Scientist: The target is a PadR family transcriptional regulator from Bacillales, possibly just one domain: MEFVILGLLLLRDLTQYEIKSILERKVSPFYSASLGSIQAALKKLESGGHADRQEVVQGGRRKLVYAISDEGKRHFLDWMKADVPP

The starting binder is a nanobody, numbered sequentially along its chain: QVQLQESGGGLVAAGGSLRLSCAASGNIFGVLEMGWYRQAPGKERELVASILLNGEPDYADSVKGRFTISRDNAKNTVYLAMASLKPEDTAVYYCAAIALLPDASGTGFSDMPGYWGQGTQVTVSS

Backbone model:
């Protein structure tokens, strides 16, 4: 899940609810993503320095927007180049 | 456009084996994840197995130890080796993939859509 979320964040900044909606509608073949699972994955990405969160106020509501870091971009691209074991 | 082409389905006796294949073709930067769903008559479509680009697999409990998923990244192809088949395994099997579509420069990707194959019938006779 972490690398799928990294791929989405490489495309654009997203809230956890936007990530859930995309996983359910666009990439859903493999993920019945709960908000709990997404939050756990985002926490791991943030603690590893691969994603950052920002608080944004829109229409009087607070939203946490996640963005991929430079290290997160390198991490995803390195993962994409990894050899598949036989 | 990306297309998923399935093969290898058919009729087999209980205890037998089949190998499904699915190739992703089109203008593709990479295929992040590939796998198989199945749908039996009167049931919801369920995940059977999936495999990440790095070869990390995931299996449904009902098929662990009997089915093996693998992929060939050079061919963008996923395989499902099915052994010790049971009548309960009878279903239409659908290939699924999360593709990365190239950007204008060709050095990265601009989209990450999911795709489904047309399905292939697997029938296990008692």
């Amino acid at each position: 899940m972490e690398f799928v979320i990294l791929g989405l964040l490489l495309l654009r900044d997203l809230t956890q609810y936007e990530i859930k909606s995309i996983l359910e509608r666009k990439v859903s073949p493999f993920y019945s993503a709960s908000l709990g699972s997404i939050q756990a994955a985002l926490k791991k990405l943030e603690s590893g320095g691969h994603a950052d969160r920002q608080e944004v106020v829109q229409g009087g509501r607070r939203k946490l927007v996640y963005a991929i870091s430079d290290e997160g971009k390198r991490h995803f691209l390195d993962w994409m180049k990894a050899d598949v074991p036989p | 456009q990306v297309q998923l082409q399935e093969s290898g389905g058919g009729l087999v006796a209980a205890g037998g084996s089949l190998r499904l294949s699915c190739a992703a073709s089109g203008n593709i930067f990479g295929v992040l994840e590939m796998g198989w769903y199945r749908q039996a008559p009167g049931k919801e479509r369920e995940l059977v197995a999936s495999i990440l680009l790095n070869g990390e697999p995931d299996y449904a409990d009902s098929v662990k130890g009997r089915f093996t998923i693998s992929r060939d990244n050079a061919k963008n192809t996923v395989y499902l080796a099915m052994a010790s088949l049971k009548p309960e395994d009878t279903a239409v099997y659908y290939c699924a993939a999360i593709a990365l579509l190239p950007d204008a420069s060709g050095t990265g990707f601009s989209d990450m859509p999911g795709y489904w194959g047309q399905g292939t019938q697997v029938t296990v006779s008692s």

What does the site look like?

Colleague: It is largely hydrophobic. The target presents a helical surface, including V4, G7, L8, L10, L11, K26, F76, W79 and M80, and a loop from V27 to Y31. All three nanobody CDRs and some framework residues meet it. The structures, and each verdict on whether binding rises, falls or holds, come from computation rather than measurement.

Scientist: The first step is E33T in CDR1. The binder's glutamate rests on target F30 and hydrogen-bonds to Y31. Does the variant outperform the starting design?

Colleague: No, it is predicted to underperform, and its placement becomes uncertain. Threonine is probably too short to maintain that bond.

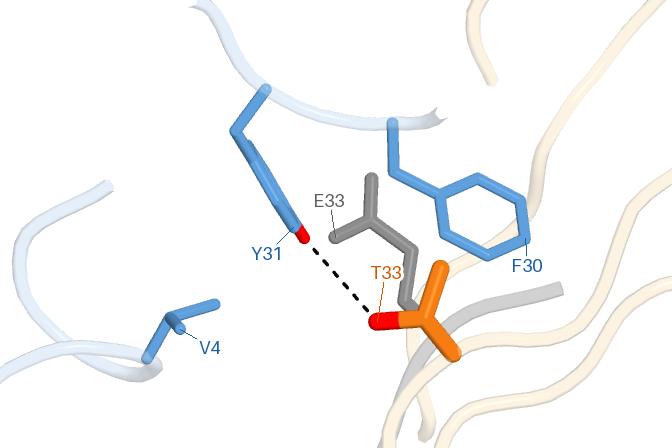
E33T near target V4, F30 and Y31, with the old side chain gray, the new one orange and target residues blue. The close-ups each come from a single predicted structure, whose polar contacts are dashed; a bond that most other predictions lack is treated as absent in the text.

Scientist: Binder F29, in CDR1, lies against target M80. Does F29T strengthen the hold?

Colleague: No, predicted binding stays roughly where it was. Threonine has no consistent contact, so the ring's contribution seems small.

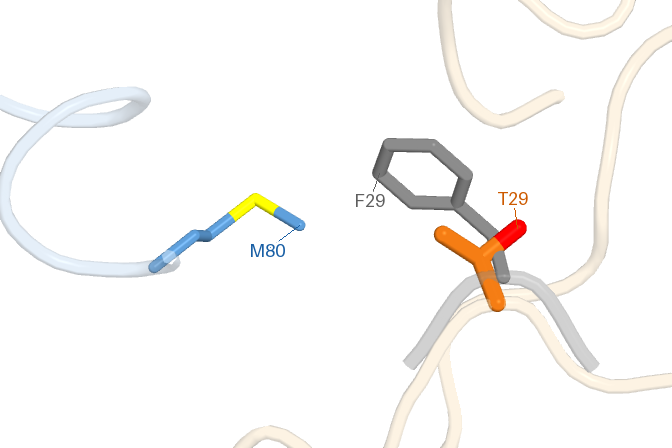
F29T beside target M80.

Scientist: In CDR3, binder A97 only grazes target F30. Can A97S out-bind the best design so far?

Colleague: No, it ties in the predictions. Serine grazes F30 too, and its hydroxyl apparently adds little.

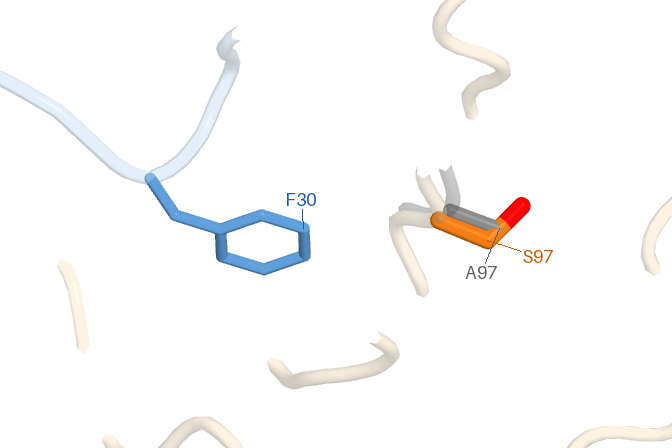
A97S beside target F30.

Scientist: I only have budget for improvements. Does I98N qualify? That CDR3 isoleucine nestles against target V27, F30 and Y31.

Colleague: It doesn't; predicted binding drops sharply, with no reliable placement. A polar amide is probably a poor partner for those hydrophobic side chains.

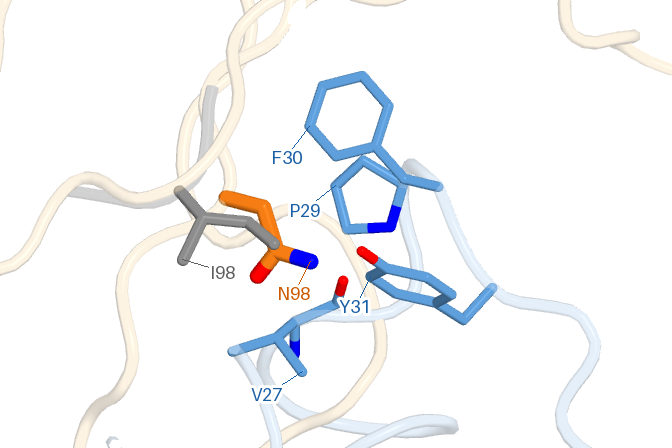
I98N laid onto the earlier design's pose, with target V27, P29, F30 and Y31.

Scientist: Should I98W, at the same spot, bind worse than the best design so far?

Colleague: Yes, it is predicted to be far worse, again without a dependable pose. Taken together, the two substitutions suggest that this position needs both hydrophobicity and a size near isoleucine's.

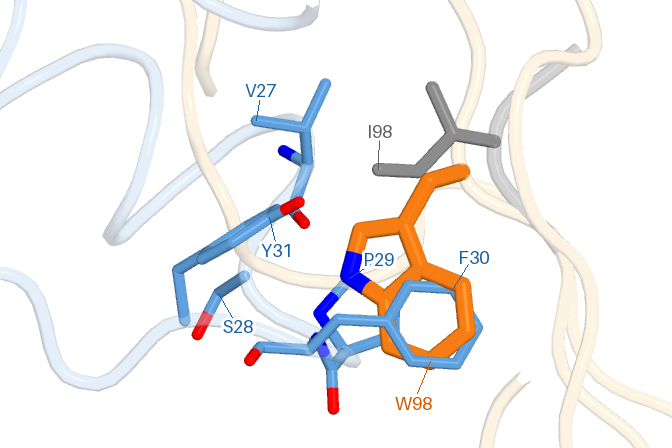
I98W laid onto the earlier design's pose, with target residues V27 through Y31.

Scientist: Binder D111, in CDR3, forms a salt bridge with target K26. Does D111N outperform the best design so far?

Colleague: No, they are predicted to perform alike. Asparagine loses the bridge and merely brushes target L11. Water may compete for those charges, leaving the bridge worth little.

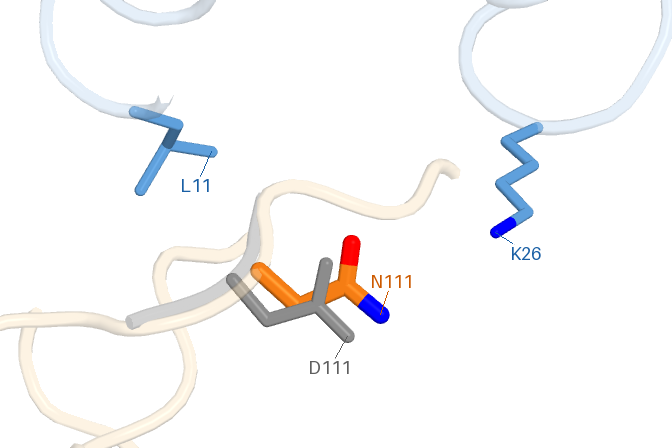
D111N with target L11 and K26.

Scientist: Its neighbor M112 fits against target V4, G7 and L8. Does M112E strengthen binding?

Colleague: No, modelled binding gets much weaker, and no trustworthy pose emerges. Burying a carboxylate against that nonpolar helix face would likely cost water contacts that nothing replaces.

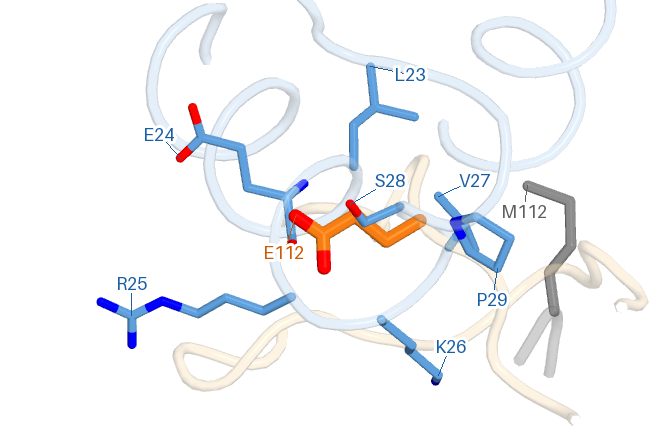
M112E laid onto the earlier design's pose, with target residues L23 through P29.

Scientist: Binder A96, at the base of CDR3, touches target P29 and F30. Can A96I out-bind the best design so far?

Colleague: No, the computed result is a tie. Isoleucine meets the same residues, so there seems to be room for it but no reward. We still have the starting sequence.

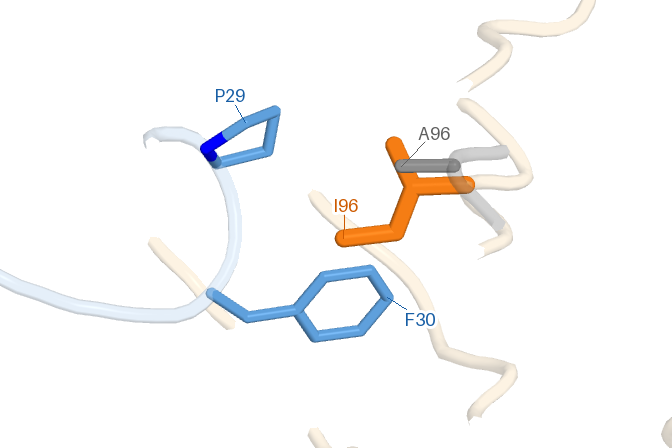
A96I against target P29 and F30.

Scientist: Binder G30, in CDR1, has no regular contact with the target. Does G30R qualify as an improvement?

Colleague: It qualifies; predicted binding goes up, and we carry it forward. Arginine lightly touches target M80 and V84. Elsewhere, binder N73 gains a hydrogen bond to target D83, while binder L100 leaves M80. The benefit may come from a small shift in the fit, since arginine's own contacts explain little.

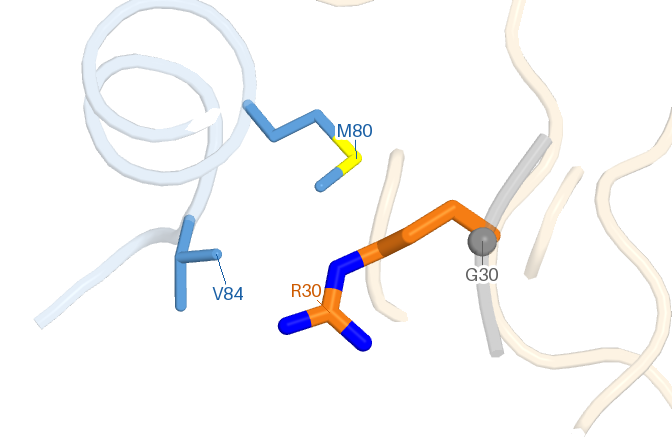
G30R near target M80 and V84.

Scientist: In CDR3, binder P113 skims target K26 and V27. Should P113Y bind worse than the best design so far?

Colleague: No, it is expected to bind better, so G30R+P113Y becomes the best design so far. Tyrosine lies against K26, plausibly using the lysine's hydrocarbon stem as a packing surface. Binder L100 also gains target F76 and binder M112 gains V27, though binder L32 loses V4. Removing proline may help CDR3 settle.

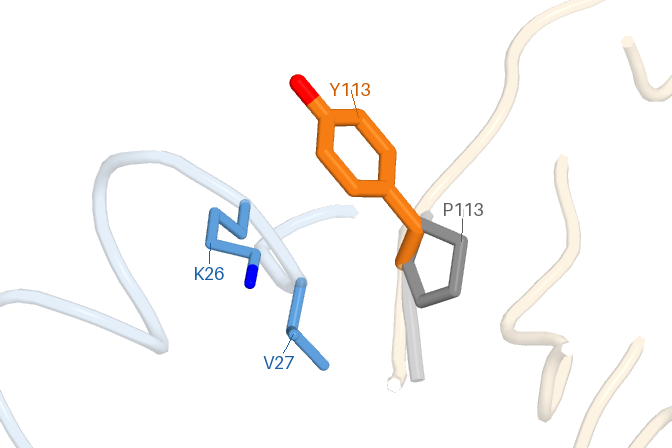
P113Y with target K26 and V27.

Scientist: Binder S110, also in CDR3, brushes target L11. Does S110M outperform that design?

Colleague: No, it underperforms in the predictions. Methionine still only brushes L11, and the contacts don't explain the loss.

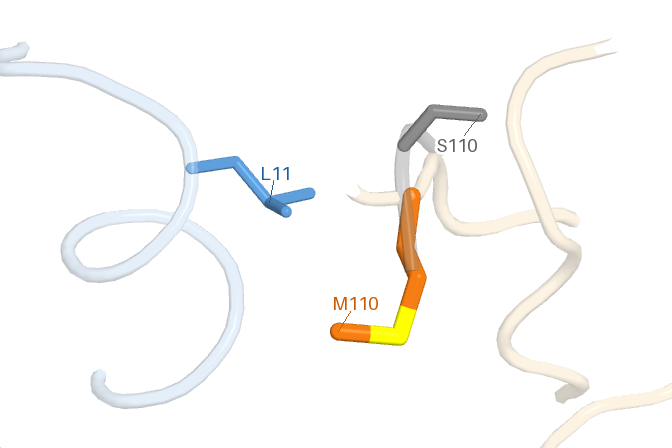
S110M beside target L11.

Scientist: In CDR2, binder S50 sits against target F30. Does S50A strengthen the hold?

Colleague: No, computed binding is about unchanged. Alanine keeps that contact, although binder L47 loses its own with F30. The hydroxyl looks dispensable.

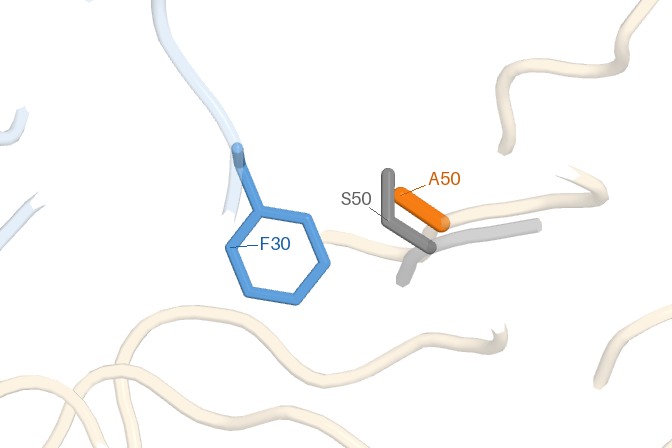
S50A against target F30.

Scientist: Binder F109, in CDR3, covers target L10, L11 and F76. Can F109L out-bind the best design so far?

Colleague: No, a tie is predicted. Leucine retains only L11. Binder L100 picks up L11 too, while binder M112 loses target V4. Some repacking may offset the smaller side chain.

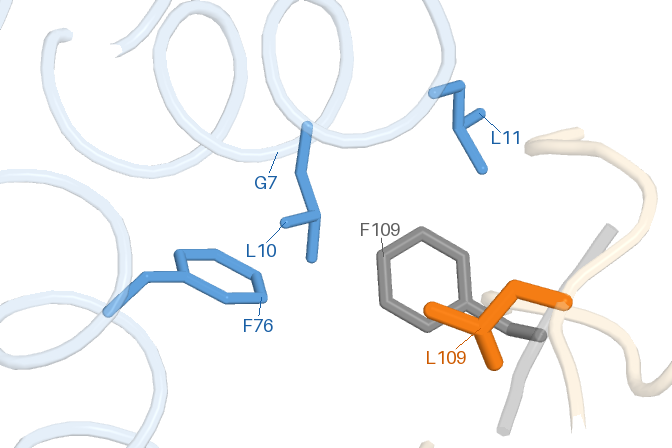
F109L with target G7, L10, L11 and F76.

Scientist: Would F109I, replacing the same ring, earn a place in my budget?

Colleague: It wouldn't; predicted binding is flat. Isoleucine also retains only L11, without those other shifts. A hydrophobic side chain reaching L11 may be enough here, so the ring stays but seems optional.

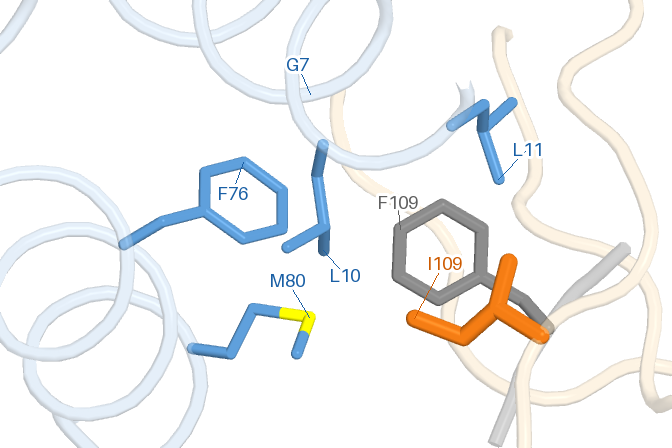
F109I with target G7, L10, L11, F76 and M80.

Scientist: Back to the binder serine against target F30. Should S50T bind worse than the best design so far?

Colleague: No, it should bind about the same by prediction. Threonine touches F30, and binder L47 again loses that contact. These small side chains appear interchangeable.

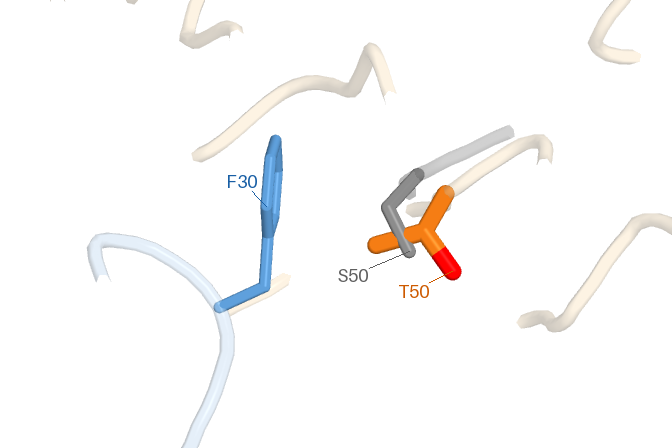
S50T against target F30.

Scientist: Binder Y115, at the end of CDR3, makes glancing contact with target P29. Does Y115W outperform the best design so far?

Colleague: No, they are modelled as performing alike. Tryptophan stays just as peripheral, which probably wastes its larger ring. Binder R30 gains a hydrogen bond to the target's M80 backbone, without evident benefit.

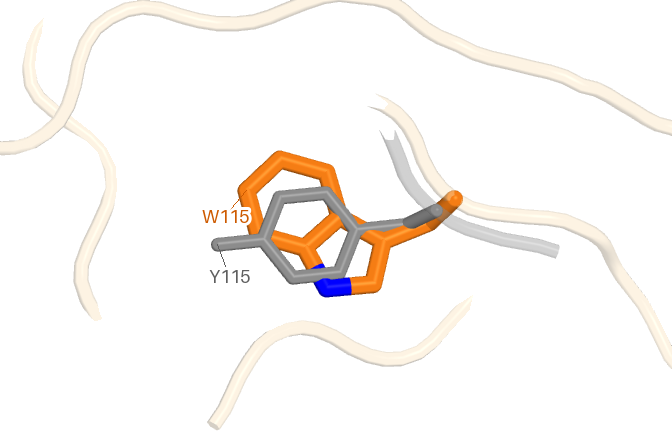
Y115W, with no target residue close enough to be drawn.

Scientist: Binder G114, in CDR3, makes a backbone-to-backbone hydrogen bond with target K26. Does G114L strengthen binding?

Colleague: No, predicted binding gets far weaker. Yet the bond survives, and leucine adds packing against target V27, P29 and F30. Binder Y37 gains a hydrogen bond to the F30 backbone, while binder L47 loses F30. The contacts don't account for such a fall. Leucine may crowd the target's loop or strain a backbone shape that suits glycine.

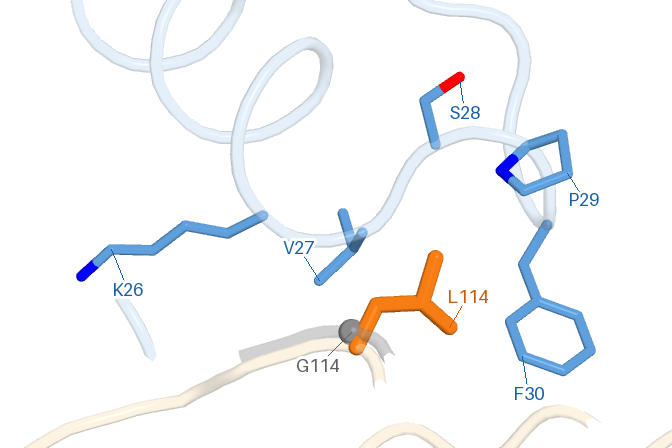
G114L with target residues K26 through F30.

Scientist: Binder E33 now rests on target F30 and Y31, still hydrogen-bonding to Y31. Can E33Q out-bind the best design so far?

Colleague: Yes, it is predicted to, and we keep it. Glutamine preserves those contacts. In the framework, binder Y37 leaves target P29 and hydrogen-bonds to the F30 backbone instead, while binder W116 gains a hydrogen bond to target S28. Glutamine likely keeps the reach that threonine lacks, while shedding a charge that is costly beside aromatic rings.

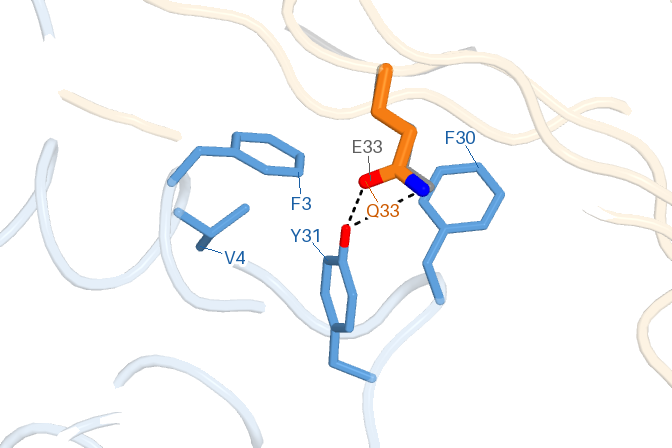
E33Q with target F3, V4, F30 and Y31.

Scientist: Binder A96 still touches target P29 and F30. Does A96F qualify for the budget?

Colleague: It doesn't; predicted binding goes down. Phenylalanine finds no stable contact. Binder Q33 and S50 lose their packing on target F30, and binder Y37 loses its bond to that residue's backbone. Isoleucine is tolerated here in the starting design, but this ring seems too bulky and may push the target's loop away.

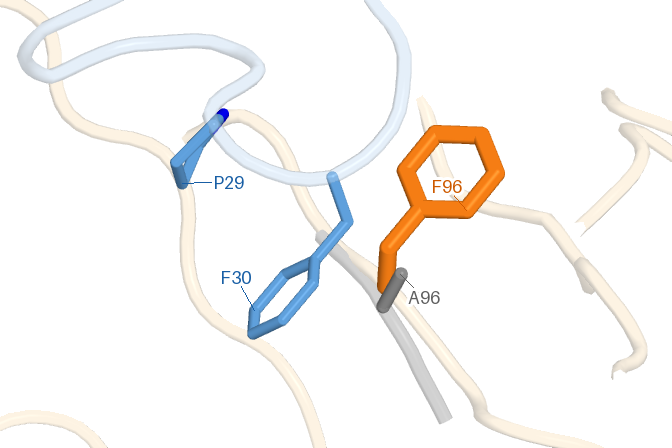
A96F with target P29 and F30.

Scientist: Which design comes out best overall?

Colleague: G30R+P113Y+E33Q, which is predicted to bind far better than the start and has a confidently modelled interface: QVQLQESGGGLVAAGGSLRLSCAASGNIFRVLQMGWYRQAPGKERELVASILLNGEPDYADSVKGRFTISRDNAKNTVYLAMASLKPEDTAVYYCAAIALLPDASGTGFSDMYGYWGQGTQVTVSS

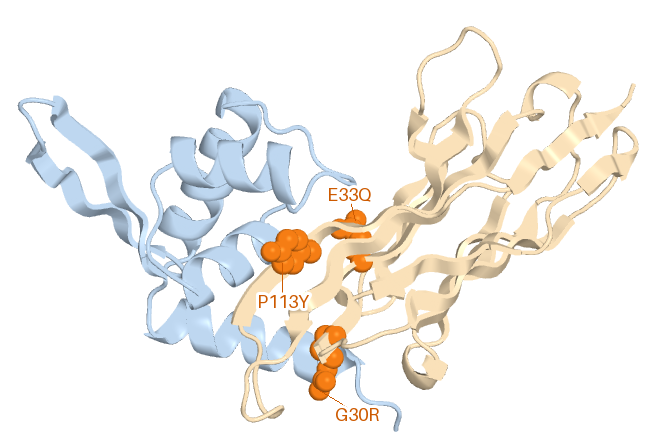
The whole final complex, with the target pale blue, the binder pale orange and side chains that differ from the start as orange spheres.

Scientist: So what does this target want from a binder?

Colleague: The predictions favor a close, mostly uncharged fit around its V27 to Y31 loop. That means isoleucine at binder 98, glutamine at 33 to hydrogen-bond with target Y31, and glycine at 114 beside the K26 backbone. On the helical surface, they favor methionine at binder 112 against target V4, G7 and L8. Binder L32, L52 and L53 cover target W79, though no step tests them. At the edges, tyrosine at binder 113 and arginine at 30 improve predicted binding.

Binder positions 29, 50, 97, 109, 111 and 115 tolerate the substitutions tried, so even the salt bridge looks optional. The predictions argue against charge at binder 112, a polar amide or large ring at 98, shortening 33 to threonine, methionine at 110, phenylalanine at 96 and leucine at 114. Near the target's loop, added bulk can lower predicted binding even when it adds contacts.